How can a small protein cover a surface where greasy side chains sit among charges of both signs? That is the problem posed by this largely helical site on Csm2, a CRISPR system Cms protein from Holdemanella. Burying hydrocarbon is generally favorable, but burying a charge strips away water that something must replace.

Target sequence: MEQRKNYTGHGHRTNNHSSQNIEQEIHKIEKPLHIYYADKSKLFLPDGEAYKIAVSFKGITTHQLRKILNQVKLCRQELGNKDANFDDVRNRLFMLLPLSAYNGGREPKLKKIYRFLVEHLNENSITCAKDIEVFDELFTSIVAYHKC

Starting binder, a 75-residue miniprotein with two helices: NDDEPESDESYELAVKNDRALMEFLSDNAEEARRDLAAAGGDSEEAAAARKLLRQIAGQMRYVERQAERYRRRHQ

Predicted starting complex, target first:
Amino acid sequence: MEQRKNYTGHGHRTNNHSSQNIEQEIHKIEKPLHIYYADKSKLFLPDGEAYKIAVSFKGITTHQLRKILNQVKLCRQELGNKDANFDDVRNRLFMLLPLSAYNGGREPKLKKIYRFLVEHLNENSITCAKDIEVFDELFTSIVAYHKC
Amino acid sequence: NDDEPESDESYELAVKNDRALMEFLSDNAEEARRDLAAAGGDSEEAAAARKLLRQIAGQMRYVERQAERYRRRHQ
Repeated sequence: MEQRKNYTGHGHRTNNHSSQNIEQEIHKIEKPLHIYYADKSKLFLPDGEAYKIAVSFKGITTHQLRKILNQVKLCRQELGNKDANFDDVRNRLFMLLPLSAYNGGREPKLKKIYRFLVEHLNENSITCAKDIEVFDELFTSIVAYHKC
Repeated sequence: NDDEPESDESYELAVKNDRALMEFLSDNAEEARRDLAAAGGDSEEAAAARKLLRQIAGQMRYVERQAERYRRRHQ
């Protein structure tokens, strides 16, 4: 593969193109989390999805992750009340998005959390209480593996 | 009827949960206020902090309105 022509034409200016495209192409899960993560063994086992995400959060403190987990657990606890309004609880959970965007602006490592939250917290992925339960279980496992 | 809380236990849990949420929002707001004070007037850091503070304030007002509804229904 001779890259001299591609080099002189366009290849070495890809830095600008990569930075712009990565920010705009954050993947979003398009189905309810309780369906997307139906196979709990692949989610929670030591070589599963939660572990892989925890490894990707290397360099982020467990304290920073626990602050998010505490909020997730409050949202899940609120759904245990018979009078809970699901839309209200979901909006409270979604507040994690602007908070994580802000933190990622202050500390670039934390953009990994923002990308993860954008992928998992949207109107297609969080459609009922079961989805919040799955998200709580997932994030709990991420924090547990991160401590290791 | 839709506004009636079902029990004293459900009401107490809702109040406790709303209080914890308000504390979370308040802690984040206080951190953003410290950032704003440290950043000085026209910086991008100050603009980001002000934006977050507006978003937090909106959510806090929403939580307070819901807490007021629960209190009125419980009486």

All structures and effects here come from computation, not experiment. Substitutions are always in the binder, and each variant is made from and compared with the working design, the best one so far.

Q: Does Asn28Ile do anything to binding at all?

A: Yes, it is predicted to weaken it greatly. Asn28, on the binder's first helix, rests against the target's Leu99, and with isoleucine there the binder cannot be placed reliably. A hydrophobic residue might seem a natural neighbor for leucine, but the spot may need asparagine's compact shape or its polar amide. Asn28 stays.

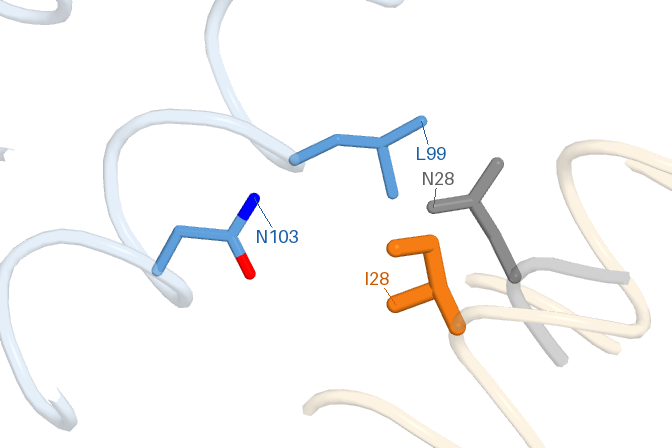
Asn28Ile beside target Leu99 and Asn103, with the old side chain in gray, the new one in orange and the target's residues in blue. Dashes in these pictures mark polar contacts in a single prediction; only those that persist from model to model count as bonds in the text.

Q: Assuming the Asn17Gln/Asp18Glu variant were built, would it beat the working design?

A: Probably not; they are predicted to be even, so it is set aside. Both first-helix side chains grow by one carbon. Asn17 lies against target Glu78, whereas Gln17 only grazes it and neighboring Gln77. Glu18 gives up Asp18's salt bridge to target Arg92 but also escapes the like charge of Glu78, so loss and relief may cancel.

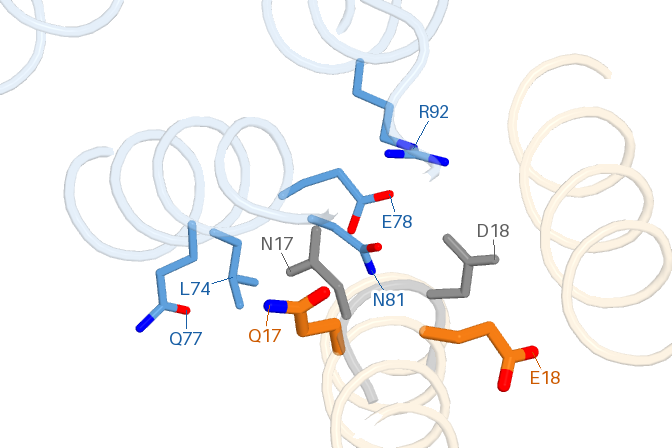
Asn17Gln/Asp18Glu with target Leu74, Gln77, Glu78, Asn81 and Arg92.

Q: Might you tell me if Glu31Trp/Ile56Met makes this a weaker binder?

A: Yes, a far weaker one by prediction, and it is dropped. Glu31 on the first helix forms salt bridges with target Lys67 and Arg106, while Ile56 on the second touches target Leu99. The variant has no dependable modelled complex. A bulky indole between two positive side chains is a plausible cause, but neither substitution is tested alone.

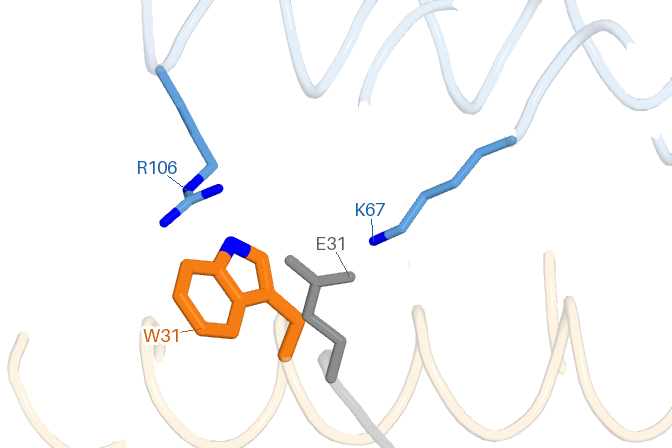
Glu31Trp with target Lys67 and Arg106.

Q: Would Ile56Val be a stronger or a weaker candidate?

A: Neither; it seems equivalent in the model. Valine is one carbon smaller, and firm contact with target Leu99 fades to a light brush with Leu99 and Met95. That carbon apparently contributes little, though the working design keeps Ile56.

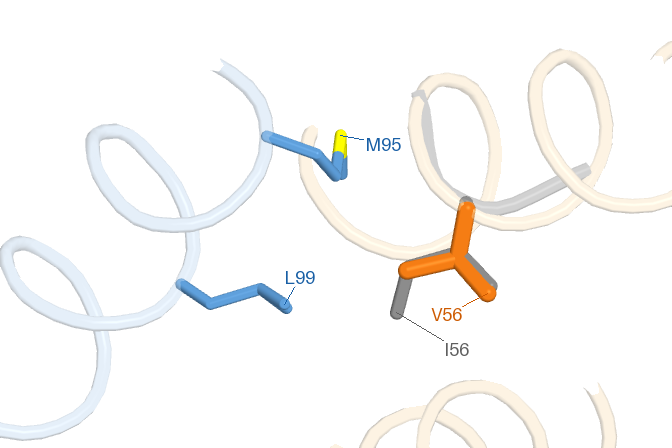
Ile56Val near target Met95 and Leu99, with the old binder laid onto the new pose.

Q: Could you check whether Leu52Val gives the target a stronger partner?

A: The prediction is a weaker one. From the binder's second helix, Leu52 spans the target's Pro98, Leu99 and Tyr102, while valine reaches only Tyr102. The binder shifts, bringing its Ala32 against that tyrosine and its Asp18 away from target Glu78. Leucine's reach across the hydrophobic patch seems to matter more than these adjustments, and it is retained.

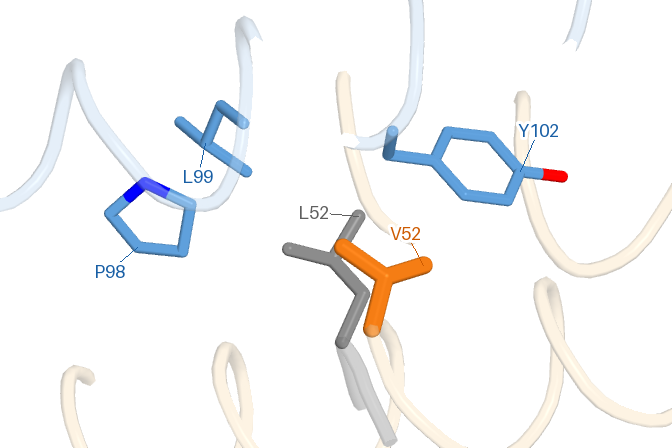
Leu52Val with target Pro98, Leu99 and Tyr102.

Q: Does Asn17Met have any effect on binding?

A: Yes, it weakens the computed binding, so Asn17 remains. Asparagine leans on target Glu78, and methionine extends that contact to Leu74 and Gln77. Touching more of the target does not help here, perhaps because methionine covers polar groups without offering them a good hydrogen bond.

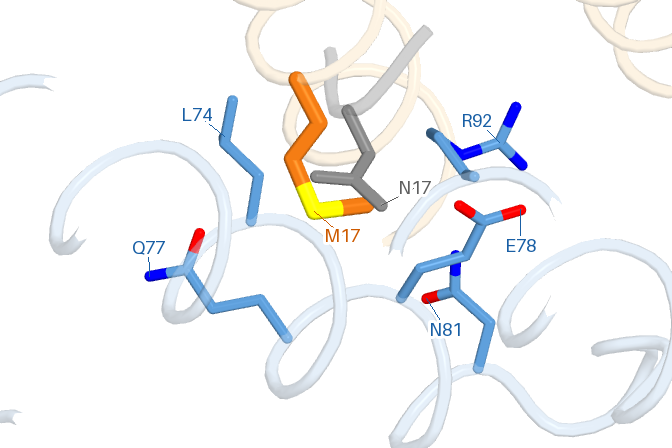
Asn17Met among target Leu74, Gln77, Glu78, Asn81 and Arg92.

Q: If Asn28Trp were built, would it outdo the working design?

A: Probably not; it is expected to fall far short and is discarded. Where Asn28 sits against target Leu99, tryptophan leaves the binder without a trustworthy placement. Both hydrophobic replacements fare badly, which suggests limited room, a need for polarity, or both.

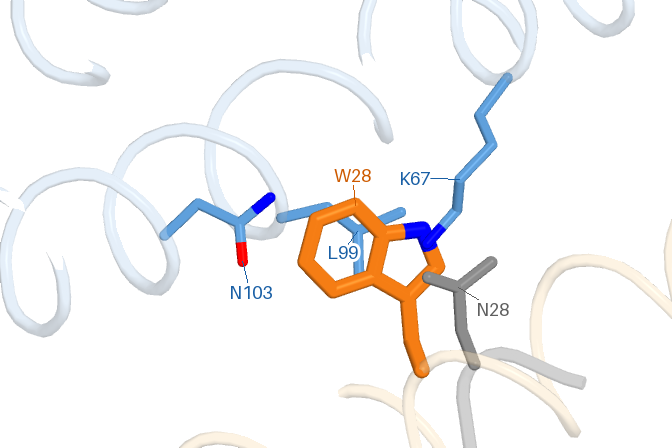
Asn28Trp with target Lys67, Leu99 and Asn103.

Q: I wonder, does Glu31Gln make the binder weaker?

A: Not weaker; stronger, in fact, by prediction, and it becomes the working design. The salt bridges to target Lys67 and Arg106 disappear, but Gln31 lies along Arg106 and the binder's Ala32 meets target Tyr102. Exposed salt bridges often barely repay the cost of shedding water, so a neutral amide of similar size may settle here more cheaply.

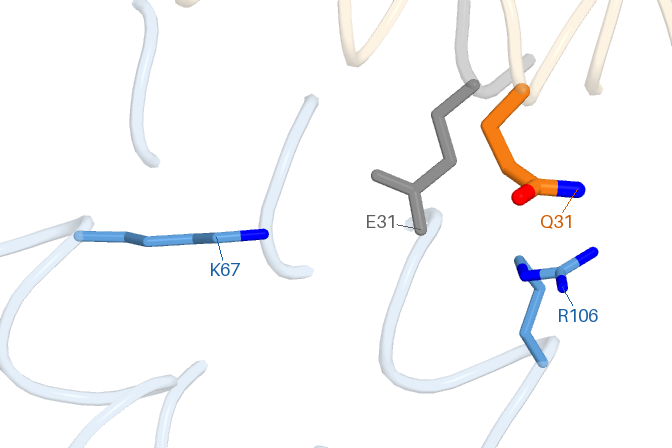
Glu31Gln with target Lys67 and Arg106.

Q: Would Asn17Glu make a stronger or a weaker candidate?

A: Weaker, the model suggests, and it is not kept. In the current working design, Asn17 touches target Leu74 and hydrogen-bonds to target Gln77. Glutamate loses that bond and lies against the target's Gln77 and Glu78, where repulsion between the two carboxylates is a likely penalty. The salt bridge from binder Arg73 to target Asp83 also goes.

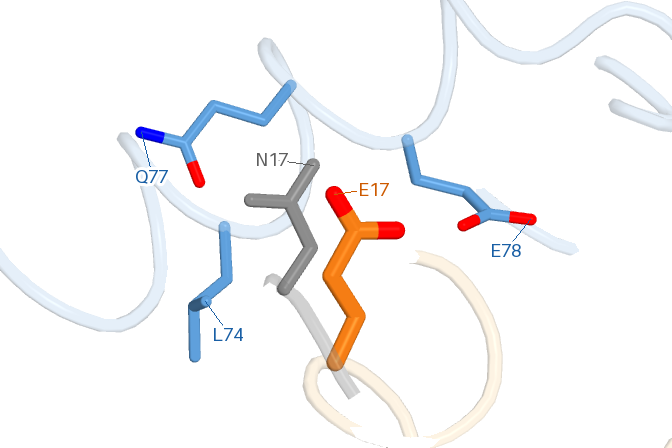
Asn17Glu with target Leu74, Gln77 and Glu78.

Q: Could you see whether Glu6Val offers the target a stronger partner?

A: Yes, a stronger predicted partner, and it is carried forward. Glu6, in the binder's opening loop, holds a negative charge near target Asp83. Valine hardly reaches that residue, so the benefit probably owes more to removing repulsion than to its own packing. Elsewhere, binder Leu13 gains contact with target Gln77, and binder Tyr70 hydrogen-bonds to target Asn81.

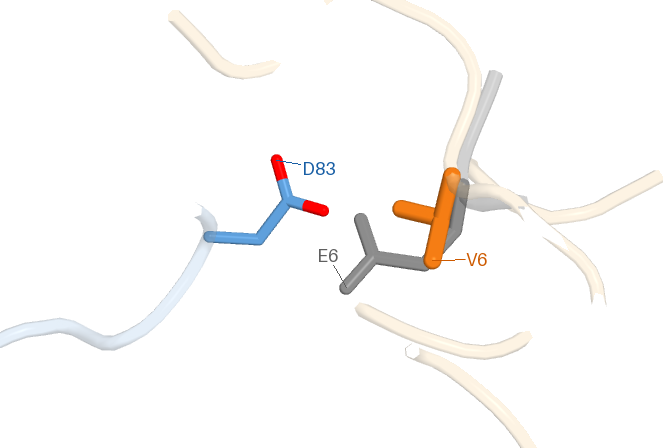
Glu6Val near target Asp83, with the old binder overlaid on the new pose.

Q: Does Ala47Arg/Arg54Glu do anything to binding?

A: Not really; it is computed to be neutral and is left out. Neither second-helix position keeps a lasting contact with the target before or after, which probably explains why even a charge reversal passes unnoticed.

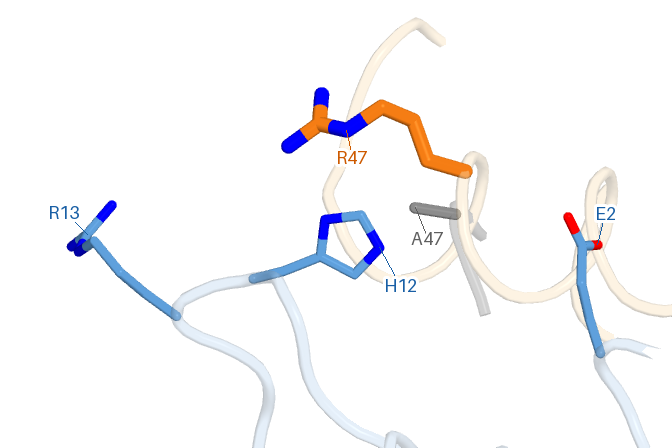
Ala47Arg with target Glu2, His12 and Arg13.

Q: Supposing Leu21Tyr/Asp42Glu were made, would it beat the working design?

A: Most likely, yes, according to the prediction, and both substitutions are adopted. On the first helix, Tyr21 lies against target Arg92 as leucine does, while binder loop position 42 stays clear of the target in either form. Binder Tyr70 loses its hydrogen bond to target Asn81. An aromatic ring can pair well with arginine's flat, positive end, but without separate variants the gain belongs to the pair.

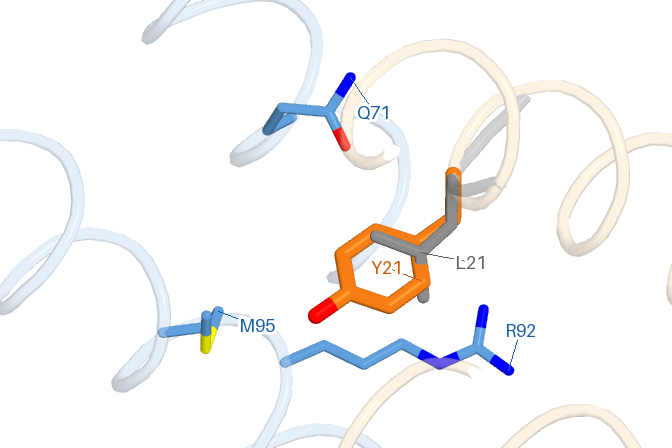
Leu21Tyr with target Gln71, Arg92 and Met95.

Q: Can you tell me if Gln55Leu makes for a weaker binder?

A: Not weaker, just equivalent as modelled, so Gln55 stays. This second-helix glutamine touches target Pro98, and leucine adds target Met95, which binder Leu25 now reaches too. However, binder Leu52 loses its hold on Pro98, so the packing may simply be redistributed.

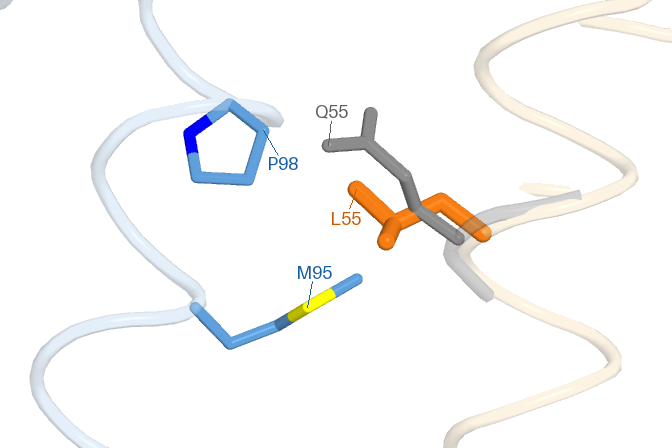
Gln55Leu with target Met95 and Pro98.

Q: Is Glu4Asp a stronger or a weaker candidate?

A: Neither; the two are predicted to be alike, and Glu4 is kept. In the binder's opening loop, glutamate only skims target Lys82, and the shorter aspartate has no consistent contact. So faint an interaction seems to cost little when lost.

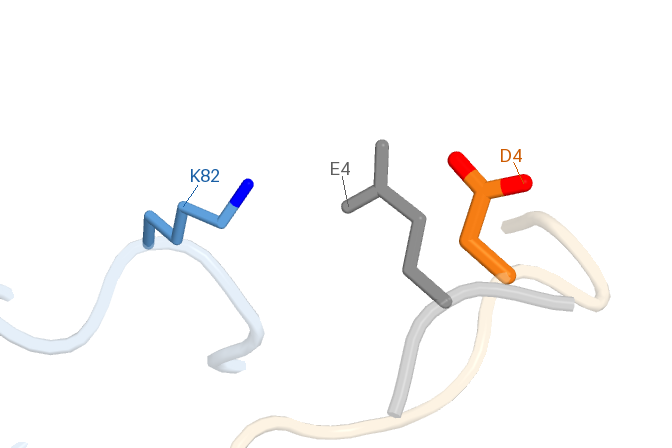
Glu4Asp with target Lys82.

Q: Would you check whether Asp35Glu gives the target a stronger partner?

A: It gives an equivalent one in the calculation, and Asp35 remains. From the first helix, either acid hydrogen-bonds to target Tyr102 and forms a salt bridge with target Arg106. Binder Ser10, Asn17 and Gln59 gain contacts while Phe24, Gln31 and Ala32 lose some, so the extra length appears to be absorbed in an even trade.

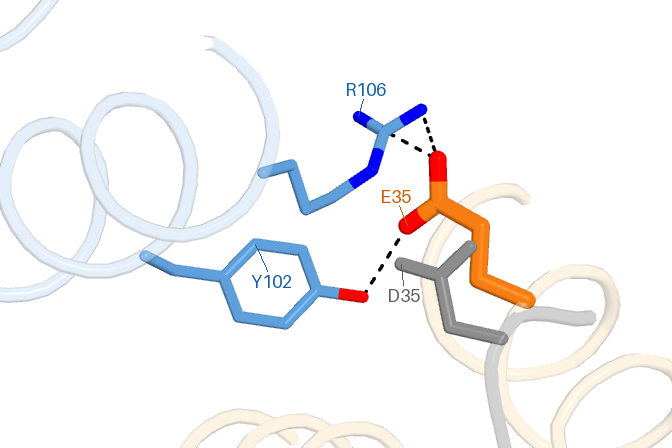
Asp35Glu with target Tyr102 and Arg106.

Q: Does Tyr70Arg change binding at all?

A: Not really; its predicted effect is neutral, and it is not adopted. Tyr70, on the second helix, touches and hydrogen-bonds to target Asp83. Arginine finds no stable partner despite its complementary charge. Binder Ser10 bonds to Asp83 instead and binder Leu13 meets target Asn81, which may compensate.

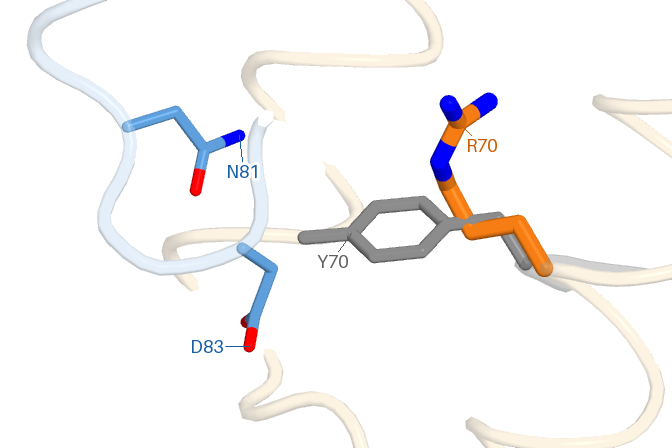
Tyr70Arg with target Asn81 and Asp83.

Q: Were Tyr62His built, would it surpass the working design?

A: Probably not; they are expected to be even, and Tyr62 stays. On the second helix, tyrosine both presses against target Asp88 and hydrogen-bonds to it. Histidine preserves only the hydrogen bond, suggesting that the larger ring's extra contact is dispensable.

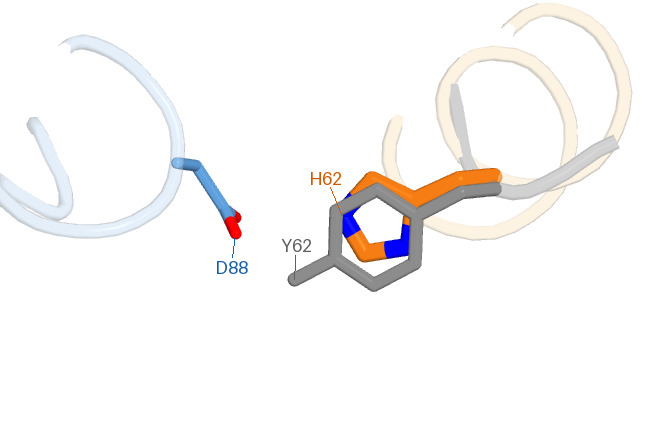
Tyr62His with target Asp88.

The best design overall carries Glu6Val/Leu21Tyr/Glu31Gln/Asp42Glu and is predicted to bind far better than the start, with a confidently modelled interface.

Its sequence: NDDEPVSDESYELAVKNDRAYMEFLSDNAEQARRDLAAAGGESEEAAAARKLLRQIAGQMRYVERQAERYRRRHQ

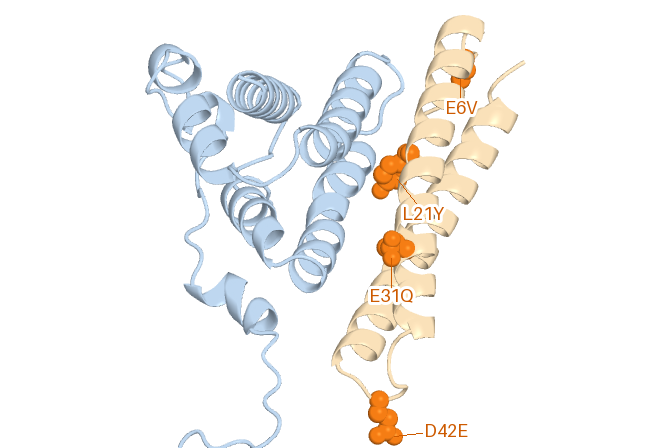
The whole final complex, with the target in pale blue, the binder in pale orange and the side chains that differ from the start as orange spheres.

Q: What does this target want from a binder?

A: The predictions favor well-fitted hydrophobic cover for the target's Pro98, Leu99 and Tyr102. Binder Leu52 spans all three and does better than the shorter valine. Around it sit Phe24, the small alanines at 32, 48 and 49, and Ile56, where valine is tolerated. Binder position 28 favors asparagine, with isoleucine and tryptophan both to be avoided.

Around that patch, the modelled interface pairs an acid of either length at binder position 35 with target Tyr102 and Arg106, and a hydrogen-bonding ring at 62 with target Asp88. Binder Asp18 and Tyr21 meet target Arg92, though the tyrosine's advantage is seen only alongside Glu42. Neutral glutamine is preferred to glutamate at binder position 31, even at the price of salt bridges.

Near the target's Glu78 and Asp83, the predictions favor an amide at binder position 17 over methionine or glutamate, and uncharged valine at 6 over glutamate. At both positions, the thing to avoid is setting an acid beside one of the target's own.